Side-chain changes in a minibinder designed against a bacterial nucleotidyl transferase domain

The target is a bacterial polymerase nucleotidyl transferase domain-containing protein.

Target sequence: MAAEKTKLIKTIDKFIKETNKRFAIKRVVLFGSFVDGRYKKYSDIDLAVVSDGFKNMNYFDRLVALGTIAWKTKTTEIEALGFTEKEYKKADDMDILGEIKKNGKIIYENTALYRRNKDSAK

Starting binder sequence: MSVEELKEDLEAVGEIISAVLKRVDFSDKDEEELEELKKKIDELVAQADSIDPADFMRQALKILMEVVEFMFKNKEFYREFMKIAEEER

Folding the sequences together gives this model.
């Protein structure tokens, strides 16, 4: 119960901390069933990482970069997808990211970046 | 993300898998796994215009993740793949 949830949080925090060193993270969304094998659902943690550090990277290169971080940090339970803020904002129901936005849970968000952007929009 | 962008990624990855298979002698098991990944890529690319865009995207990302997972199981594949990918930039 509490111990299992704490281990999950620690695993995610470790991955996010290391990922943030390479990609300035705007937000991370936890989601479930879109890309995992349901036959392994208790062992897989699906994350969508939103960062403009993915700008100019194709989707495969983002998967490699995020997978490398997971392997180096021994957080290989994490299966992470990378998106830019523009991709995140433009996604609709015809896009897998749109389903992630609709059904997922934001578990990390950089409030300093969010607040600065909000203050500059009149 | 778009079907066309993921289709291009799949095509590029598939071409690199084929090139690595010509350059490196893998075990029979690893060669069979790589040939199956290539086959999955080719079949999905061929279906790109005829299946639901969201289904295409899910399948594409799953196959690409399988390629990444194979990279961490087989370091020689990873090295040769990245070498060819860098050369084709």
């Amino acid at each position: 119960m509490a111990a299992e949830k704490t281990k999950l949080i620690k695993t995610i925090d470790k991955f996010i901390k290391e990922t943030n060193k390479r990609f300035a993270i705007k937000r991370v969304v936890l989601f479930g069933s879109f890309v995992d094998g349901r036959y392994k659902k208790y062992s897989d943690i699906d994350l969508a990482v939103v960062s403009d550090g993915f700008k100019n990277m194709n989707y495969f290169d983002r998967l490699v970069a995020l997978g490398t971080i997971a392997w180096k940090t021994k957080t290989t339970e994490i299966e992470a997808l990378g998106f830019t803020e523009k991709e995140y904002k433009k996604a609709d129901d015809m896009d897998i990211l749109g389903e992630i936005k609709k059904n997922g849970k934001i578990i990390y968000e950089n409030t300093a970046l969010y607040r600065r952007n909000k203050d500059s929009a009149k | 993300m778009s079907v066309e962008e993921l289709k291009e990624d799949l095509e590029a990855v598939g071409e690199i898998i084929s090139a690595v298979l010509k350059r490196v002698d893998f075990s029979d098991k690893d060669e069979e796994e790589l040939e199956e990944l290539k086959k999955k890529i080719d079949e999905l690319v061929a279906q790109a215009d005829s299946i639901d865009p969201a289904d295409f995207m899910r399948q594409a990302l799953k196959i690409l993740m399988e390629v990444v997972e194979f990279m961490f199981k087989n370091k020689e594949f990873y090295r040769e793949f990245m070498k060819i990918a860098e050369e084709e930039r």

All structures and binding outcomes described here are computed predictions, with no experimental measurement behind them.

Consider the binder mutation Glu5Gly. It is predicted to help binding to the target. Glu5, in the first helix, lies against target Tyr59 and hydrogen-bonds to it, whereas glycine scarcely reaches that residue. The backbone hydrogen bond to Tyr59 passes from binder Met1 to Ser2, and binder Asp9 comes to rest on target Phe60, although binder Arg58 leaves target Phe34. Removing the side chain may let the start of the helix settle more favorably. This variant becomes the reference, the design on which subsequent mutations are made.

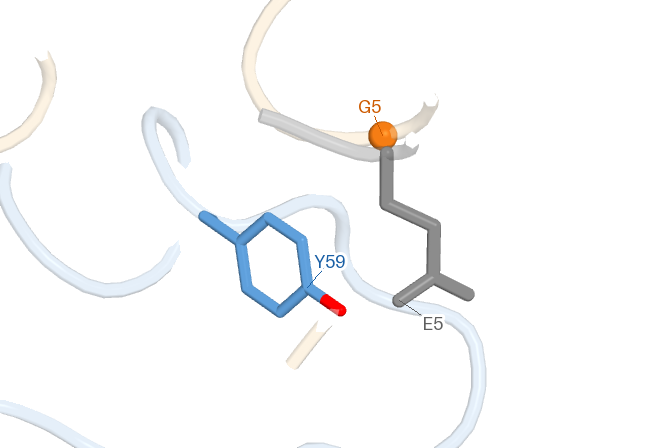
Glu5Gly beside target Tyr59, with the old side chain in gray, the new one in orange and target residues in blue. These views use one predicted model apiece and draw its polar contacts as dashes; a bond that most other predictions lack is treated as absent in the text.

In this binder, Asp9Thr with Tyr78Phe sharply reduces predicted binding. Asp9 sits against target Asn58 and Phe60 and hydrogen-bonds to the backbone of Tyr59 and Phe60, near the start of a target helix, where exposed amides suit a carboxylate. Threonine keeps only the Phe60 contact. In the binder's fourth helix, Phe78 packs on target Val64, while the tyrosine merely grazed target Thr68. The lost hydrogen bonds are the likelier cause, though the pair does not separate the effects.

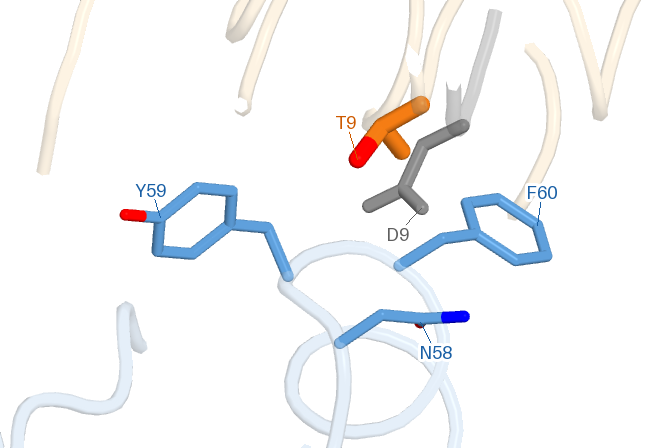
Asp9Thr with target Asn58, Tyr59 and Phe60.

With Leu61Ile and Phe81Gln, the predicted affinity goes down. Isoleucine retains the leucine's contacts with target Leu81 and Ile96, but the polar glutamine gives up the contact that binder Phe81 makes with target Phe60. Poorer cover of that aromatic ring could explain the decline, as could the altered branching at position 61.

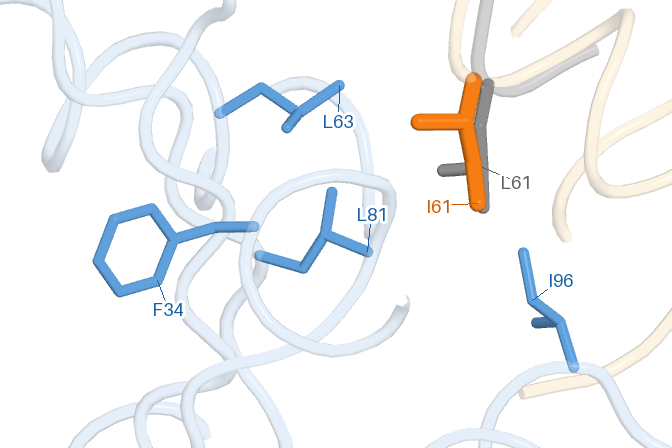
Leu61Ile among target Phe34, Leu63, Leu81 and Ile96.

The variant combining Asp9Phe and Phe72Trp is predicted to engage the target far less strongly than the reference does. No reliable bound arrangement emerges, so the new contacts are unknown. Phenylalanine cannot supply the hydrogen bonds of Asp9, and tryptophan may be too large where Phe72, in the third helix, lies over target Gly67, Thr68 and Trp71.

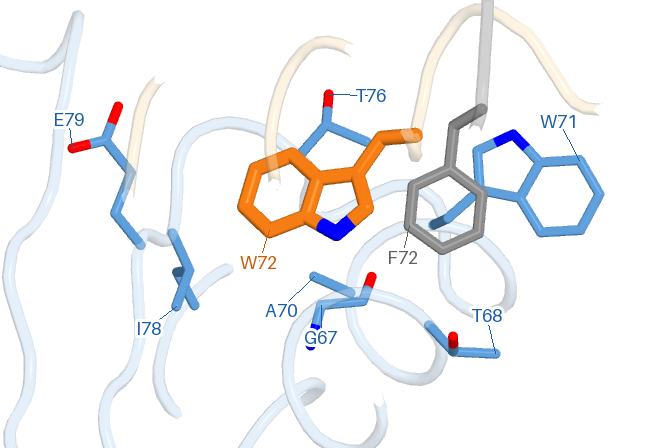
Phe72Trp near target Gly67, Thr68 and Trp71.

Carrying Glu69Met and Phe72Ile, the binder is expected to bind much worse than the reference. Methionine removes a negative charge close to target Glu79, which might seem useful, while isoleucine replaces a flat ring with a β-branched side chain less suited to a helix. The complex cannot be modelled with confidence, and neither mutation can be singled out.

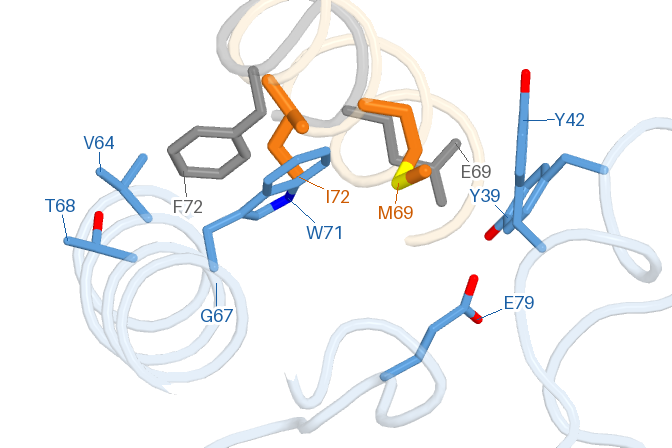
Phe72Ile and Glu69Met laid onto the earlier design's pose, near target Gly67, Thr68, Trp71 and Glu79.

When binding is computed for Leu64Phe, the result is a large loss relative to the reference. Phenylalanine touches target Phe60 and Leu63 just as leucine does, but binder Met65 and Val68 lose their hold on Leu63, and binder Ser2 loses its hydrogen bond to target Tyr59. The bulkier ring appears to wedge its neighbors away from the target.

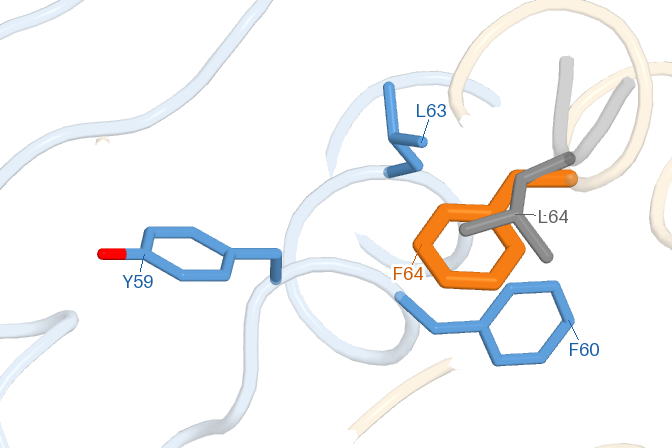
Leu64Phe against target Tyr59, Phe60 and Leu63.

Consider Ser2Arg together with Phe72Arg. The pair leaves predicted binding about unchanged. Position 2 bonds to target Tyr59 through its backbone, which arginine preserves. Arg72 leaves target Gly67 and Thr68 but stays on Trp71 and reaches Thr76, and arginine is well suited to lying along an aromatic ring. Binder Met71 and Tyr78 also meet Trp71, and binder Glu69 no longer sits close to target Glu79. These gains may offset the lost packing, and the reference stays as it is.

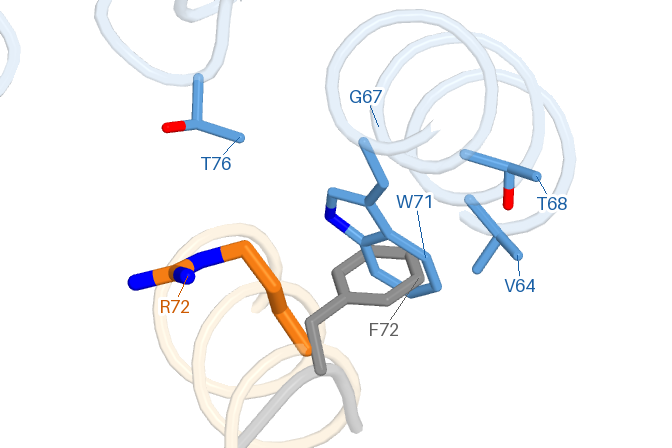
Phe72Arg with target Gly67, Thr68, Trp71 and Thr76.

In this binder, Asp9Asn greatly reduces predicted binding. The model finds no dependable placement on the target. Asparagine is almost the same size as aspartate, but it is neutral and exchanges an accepting oxygen for a donating amide group. The backbone of target Tyr59 and Phe60 therefore seems to need the carboxylate itself.

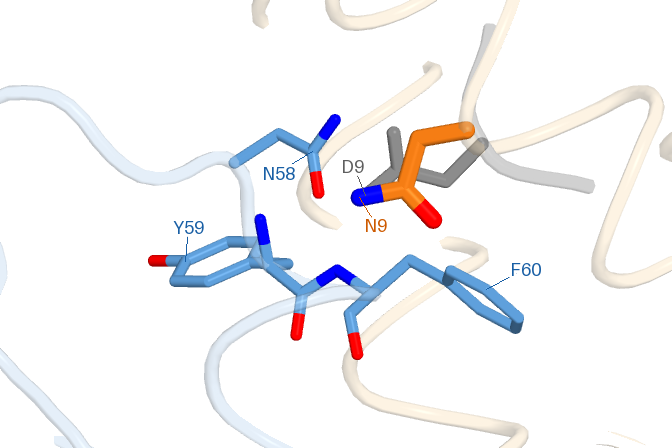
Asp9Asn beside target Asn58, Tyr59 and Phe60.

With Asp9Trp and Glu69Leu, the predicted affinity falls steeply. The binding geometry is uncertain. Leucine removes the like charge near target Glu79, but tryptophan puts a large ring where aspartate accepted backbone hydrogen bonds. Given the asparagine result, the change at position 9 could suffice to explain the loss.

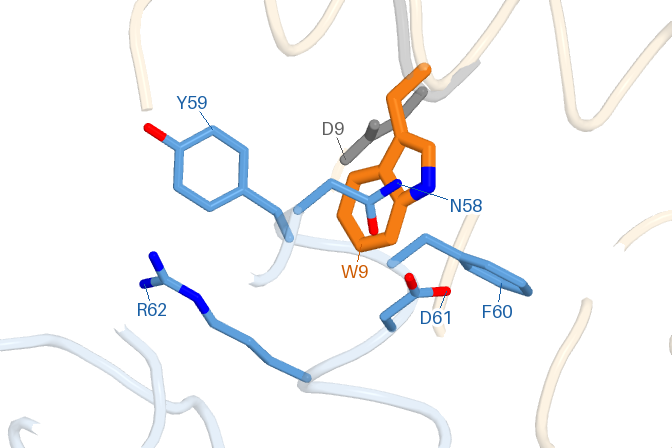
Asp9Trp laid onto the earlier design's pose, near target Asn58, Tyr59 and Phe60.

The variant with Met1Asn and Met71Tyr is predicted to engage the target much less strongly than the reference does. Met1 rests on target Tyr59 and Phe83, and asparagine makes no lasting contact. Tyr71 keeps the methionine's contact with target Val64 but loses Phe60. Binder Ser2 trades its backbone bond for other hydrogen bonds to target Tyr59 and Asp95, while binder Asp9 and Leu61 lose packing on target Phe60 and Ile96, respectively. The new polar contacts apparently do not repay the lost packing.

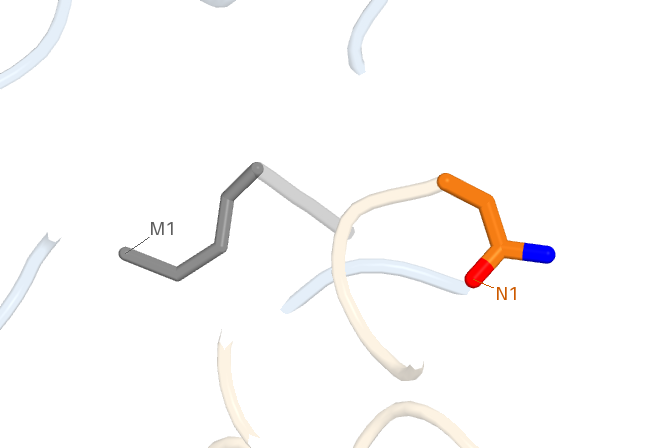
Met1Asn, with the old binder laid onto the new pose and no target residue close enough to be drawn.

Carrying Glu69Pro, the binder is expected to bind worse than the reference. The like-charge approach to target Glu79 disappears, but proline makes no stable target contact, and binder Val68 slips off target Phe60. Proline lacks the amide hydrogen that a helix needs, so distortion of the third helix may outweigh any electrostatic relief.

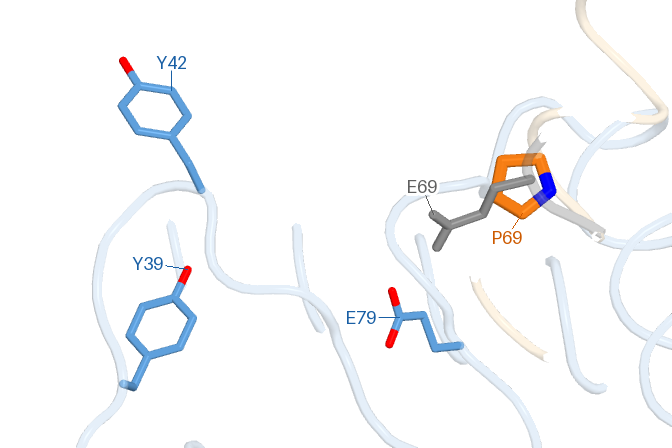
Glu69Pro near target Tyr39, Tyr42 and Glu79.

Binding computed for Leu6Val with Val13Ser shows a large loss relative to the reference. Both mutations shrink side chains in the first helix. Val6 still lies on target Tyr59, but Ser13 only brushes target Phe60, against which the valine packs. Reduced nonpolar cover of these rings is a plausible cause, although the share of each mutation is unknown.

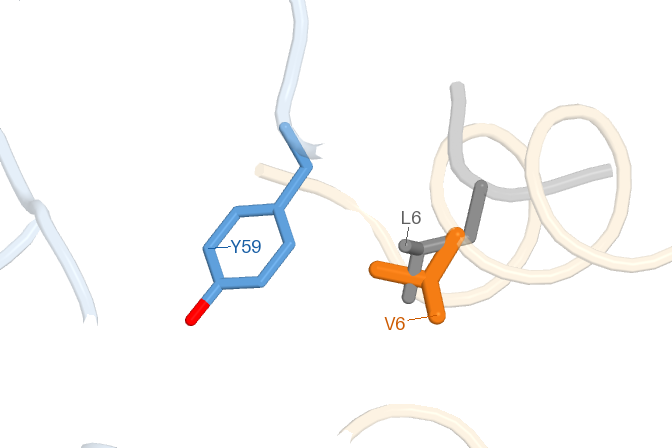
Leu6Val beside target Tyr59.

Consider Leu64Tyr with Val68Phe. The pair is predicted to hurt binding severely. Both original residues pack on target Phe60 and Leu63, and Val68 also meets target Val64. With aromatic rings in their place, no trustworthy complex is obtained. As with Leu64Phe, crowding is a reasonable inference.

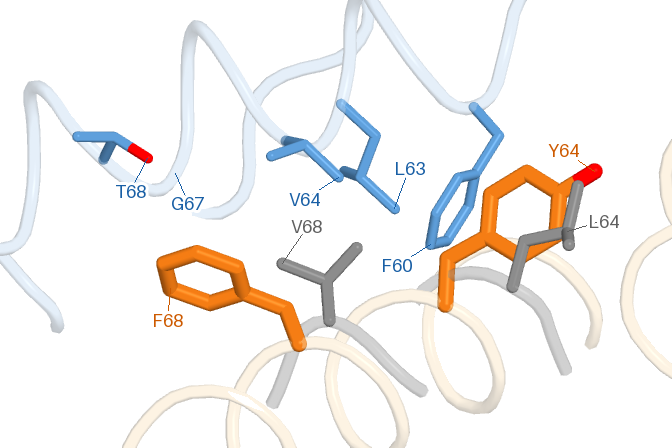
Val68Phe and Leu64Tyr near target Phe60, Leu63 and Val64.

In this binder, Asp9His strongly reduces predicted binding. The binder's position on the target is again unresolved. Histidine can form hydrogen bonds, but it is bulkier than aspartate and lacks its negative charge, which fits the idea that the backbone of target Tyr59 and Phe60 favors a compact anion.

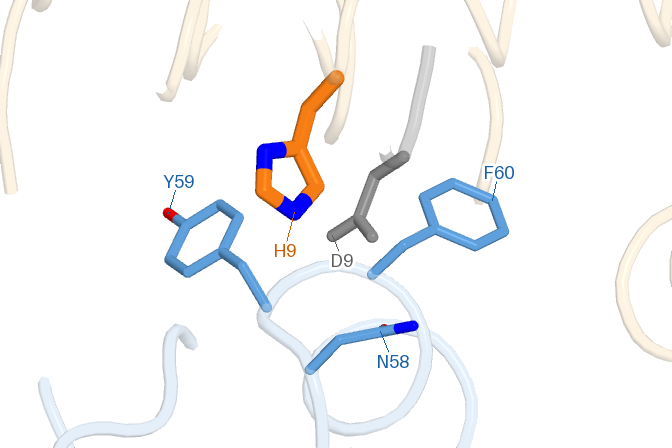
Asp9His beside target Asn58, Tyr59 and Phe60.

With Lys40Gln and Phe72Val, the predicted affinity drops a long way. Position 40, in the second helix, has no persistent target contact with either residue. Val72 retains target Trp71 but loses Gly67 and Thr68. Arginine lost those contacts too, but made others, so valine may simply be too short to compensate. An indirect effect of Lys40Gln cannot be excluded.

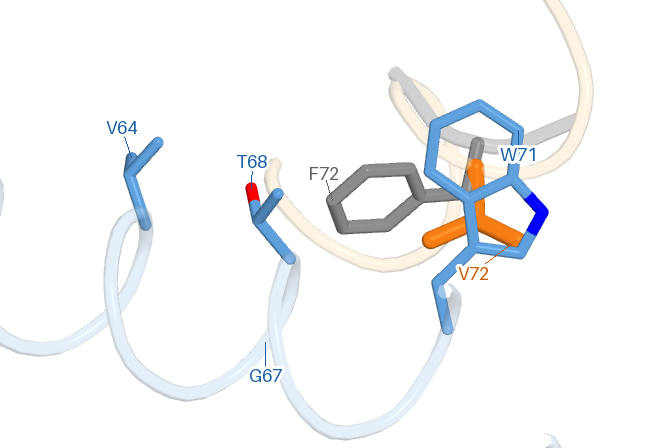
Phe72Val with target Val64, Gly67, Thr68 and Trp71.

The variant combining Ala54Leu and Tyr78Phe is predicted to engage the target more strongly than the reference does. Ala54, in the third helix, hardly reaches target Met94, whereas leucine packs on Met94, Asp95 and Ile96. Phe78 again settles on target Val64, a nonpolar partner suited to a ring without a hydroxyl. Both mutations add packing at the margins of the interface, and neither is tested alone. This variant becomes the reference, retaining Glu5Gly.

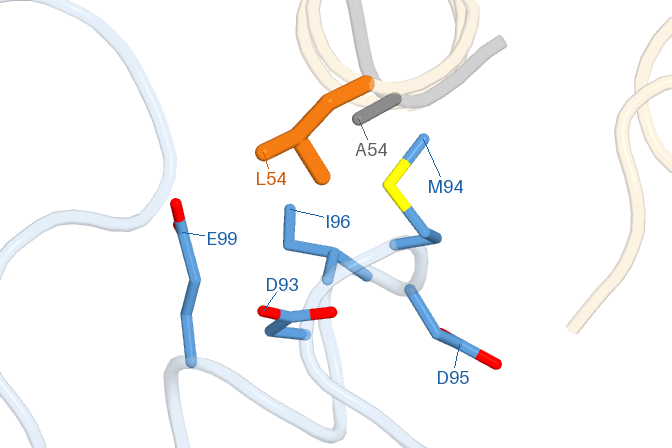
Ala54Leu with target Met94, Asp95 and Ile96.

Carrying Ser2Thr, the binder is expected to bind about as well as the reference. The backbone hydrogen bond to target Tyr59 persists, as it did with arginine, suggesting that the side chain matters little here. The mutation is not carried forward.

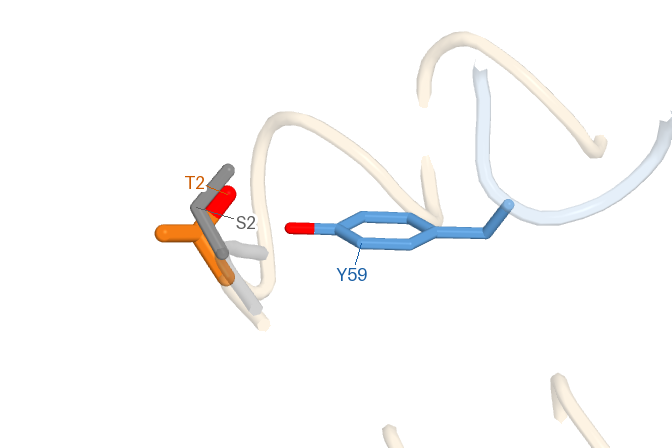
Ser2Thr beside target Tyr59.

For Phe72Leu, computed binding is roughly at parity with the reference. Leucine keeps target Gly67 and Trp71 but loses Thr68, while binder Met57 gains a contact with target Asp95. An aromatic ring thus seems dispensable if the replacement has enough reach and suits the helix. The reference keeps phenylalanine.

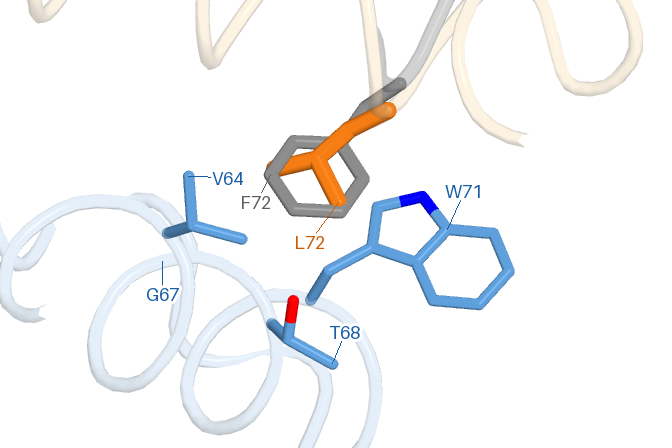
Phe72Leu with target Val64, Gly67, Thr68 and Trp71.

Consider Val13Ile. It is predicted to hurt binding. Isoleucine packs on target Phe60 as valine does, but the salt bridge between binder Arg89 and target Asp61 is lost. The added carbon may shift the binder slightly, though the local contacts do not explain the decline.

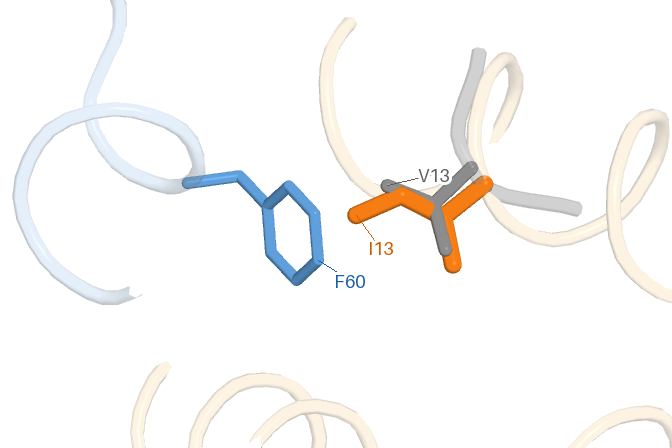
Val13Ile against target Phe60.

The best design overall carries Glu5Gly, Ala54Leu and Tyr78Phe. Its interface is modelled with confidence, and it is predicted to bind better than the starting design.

Final binder sequence: MSVEGLKEDLEAVGEIISAVLKRVDFSDKDEEELEELKKKIDELVAQADSIDPLDFMRQALKILMEVVEFMFKNKEFFREFMKIAEEER

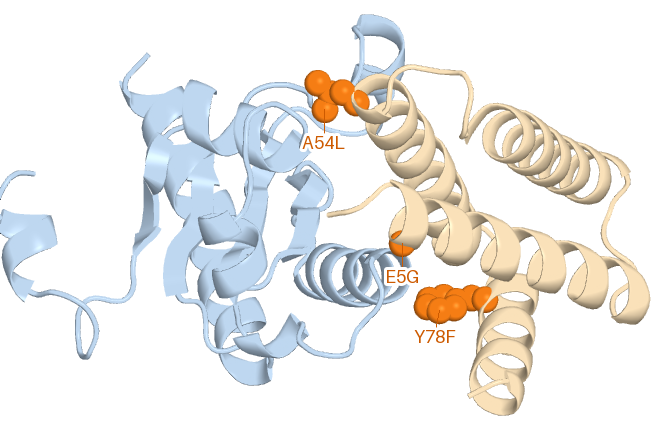
The final complex, with the target in pale blue, the binder in pale orange and the side chains that differ from the start as orange spheres.

Against this target, the predictions favor aspartate at binder position 9, bonded to the backbone of target Tyr59 and Phe60, and a closely fitted nonpolar surround for Phe60, supplied by binder Val13, Leu64, Val67, Val68, Met71 and Phe81. They favor Met1 and Leu6 on target Tyr59, with glycine preferred to glutamate at position 5 and latitude at position 2. Binder Leu61 covers target Leu81 and Ile96, and Leu54 and Phe78 together extend the packing to the target's Met94 loop and Val64. Position 72 appears to need a side chain that reaches well across target Trp71, such as phenylalanine, leucine or possibly arginine. Binder Arg58 and Arg89 add salt bridges to target Glu99 and Asp61. The predictions argue against replacing Asp9, enlarging residue 13 or 64, and placing proline at position 69, and, less certainly because the mutations came in pairs, against β-branched residues at 72 or polar residues in the nonpolar contacts.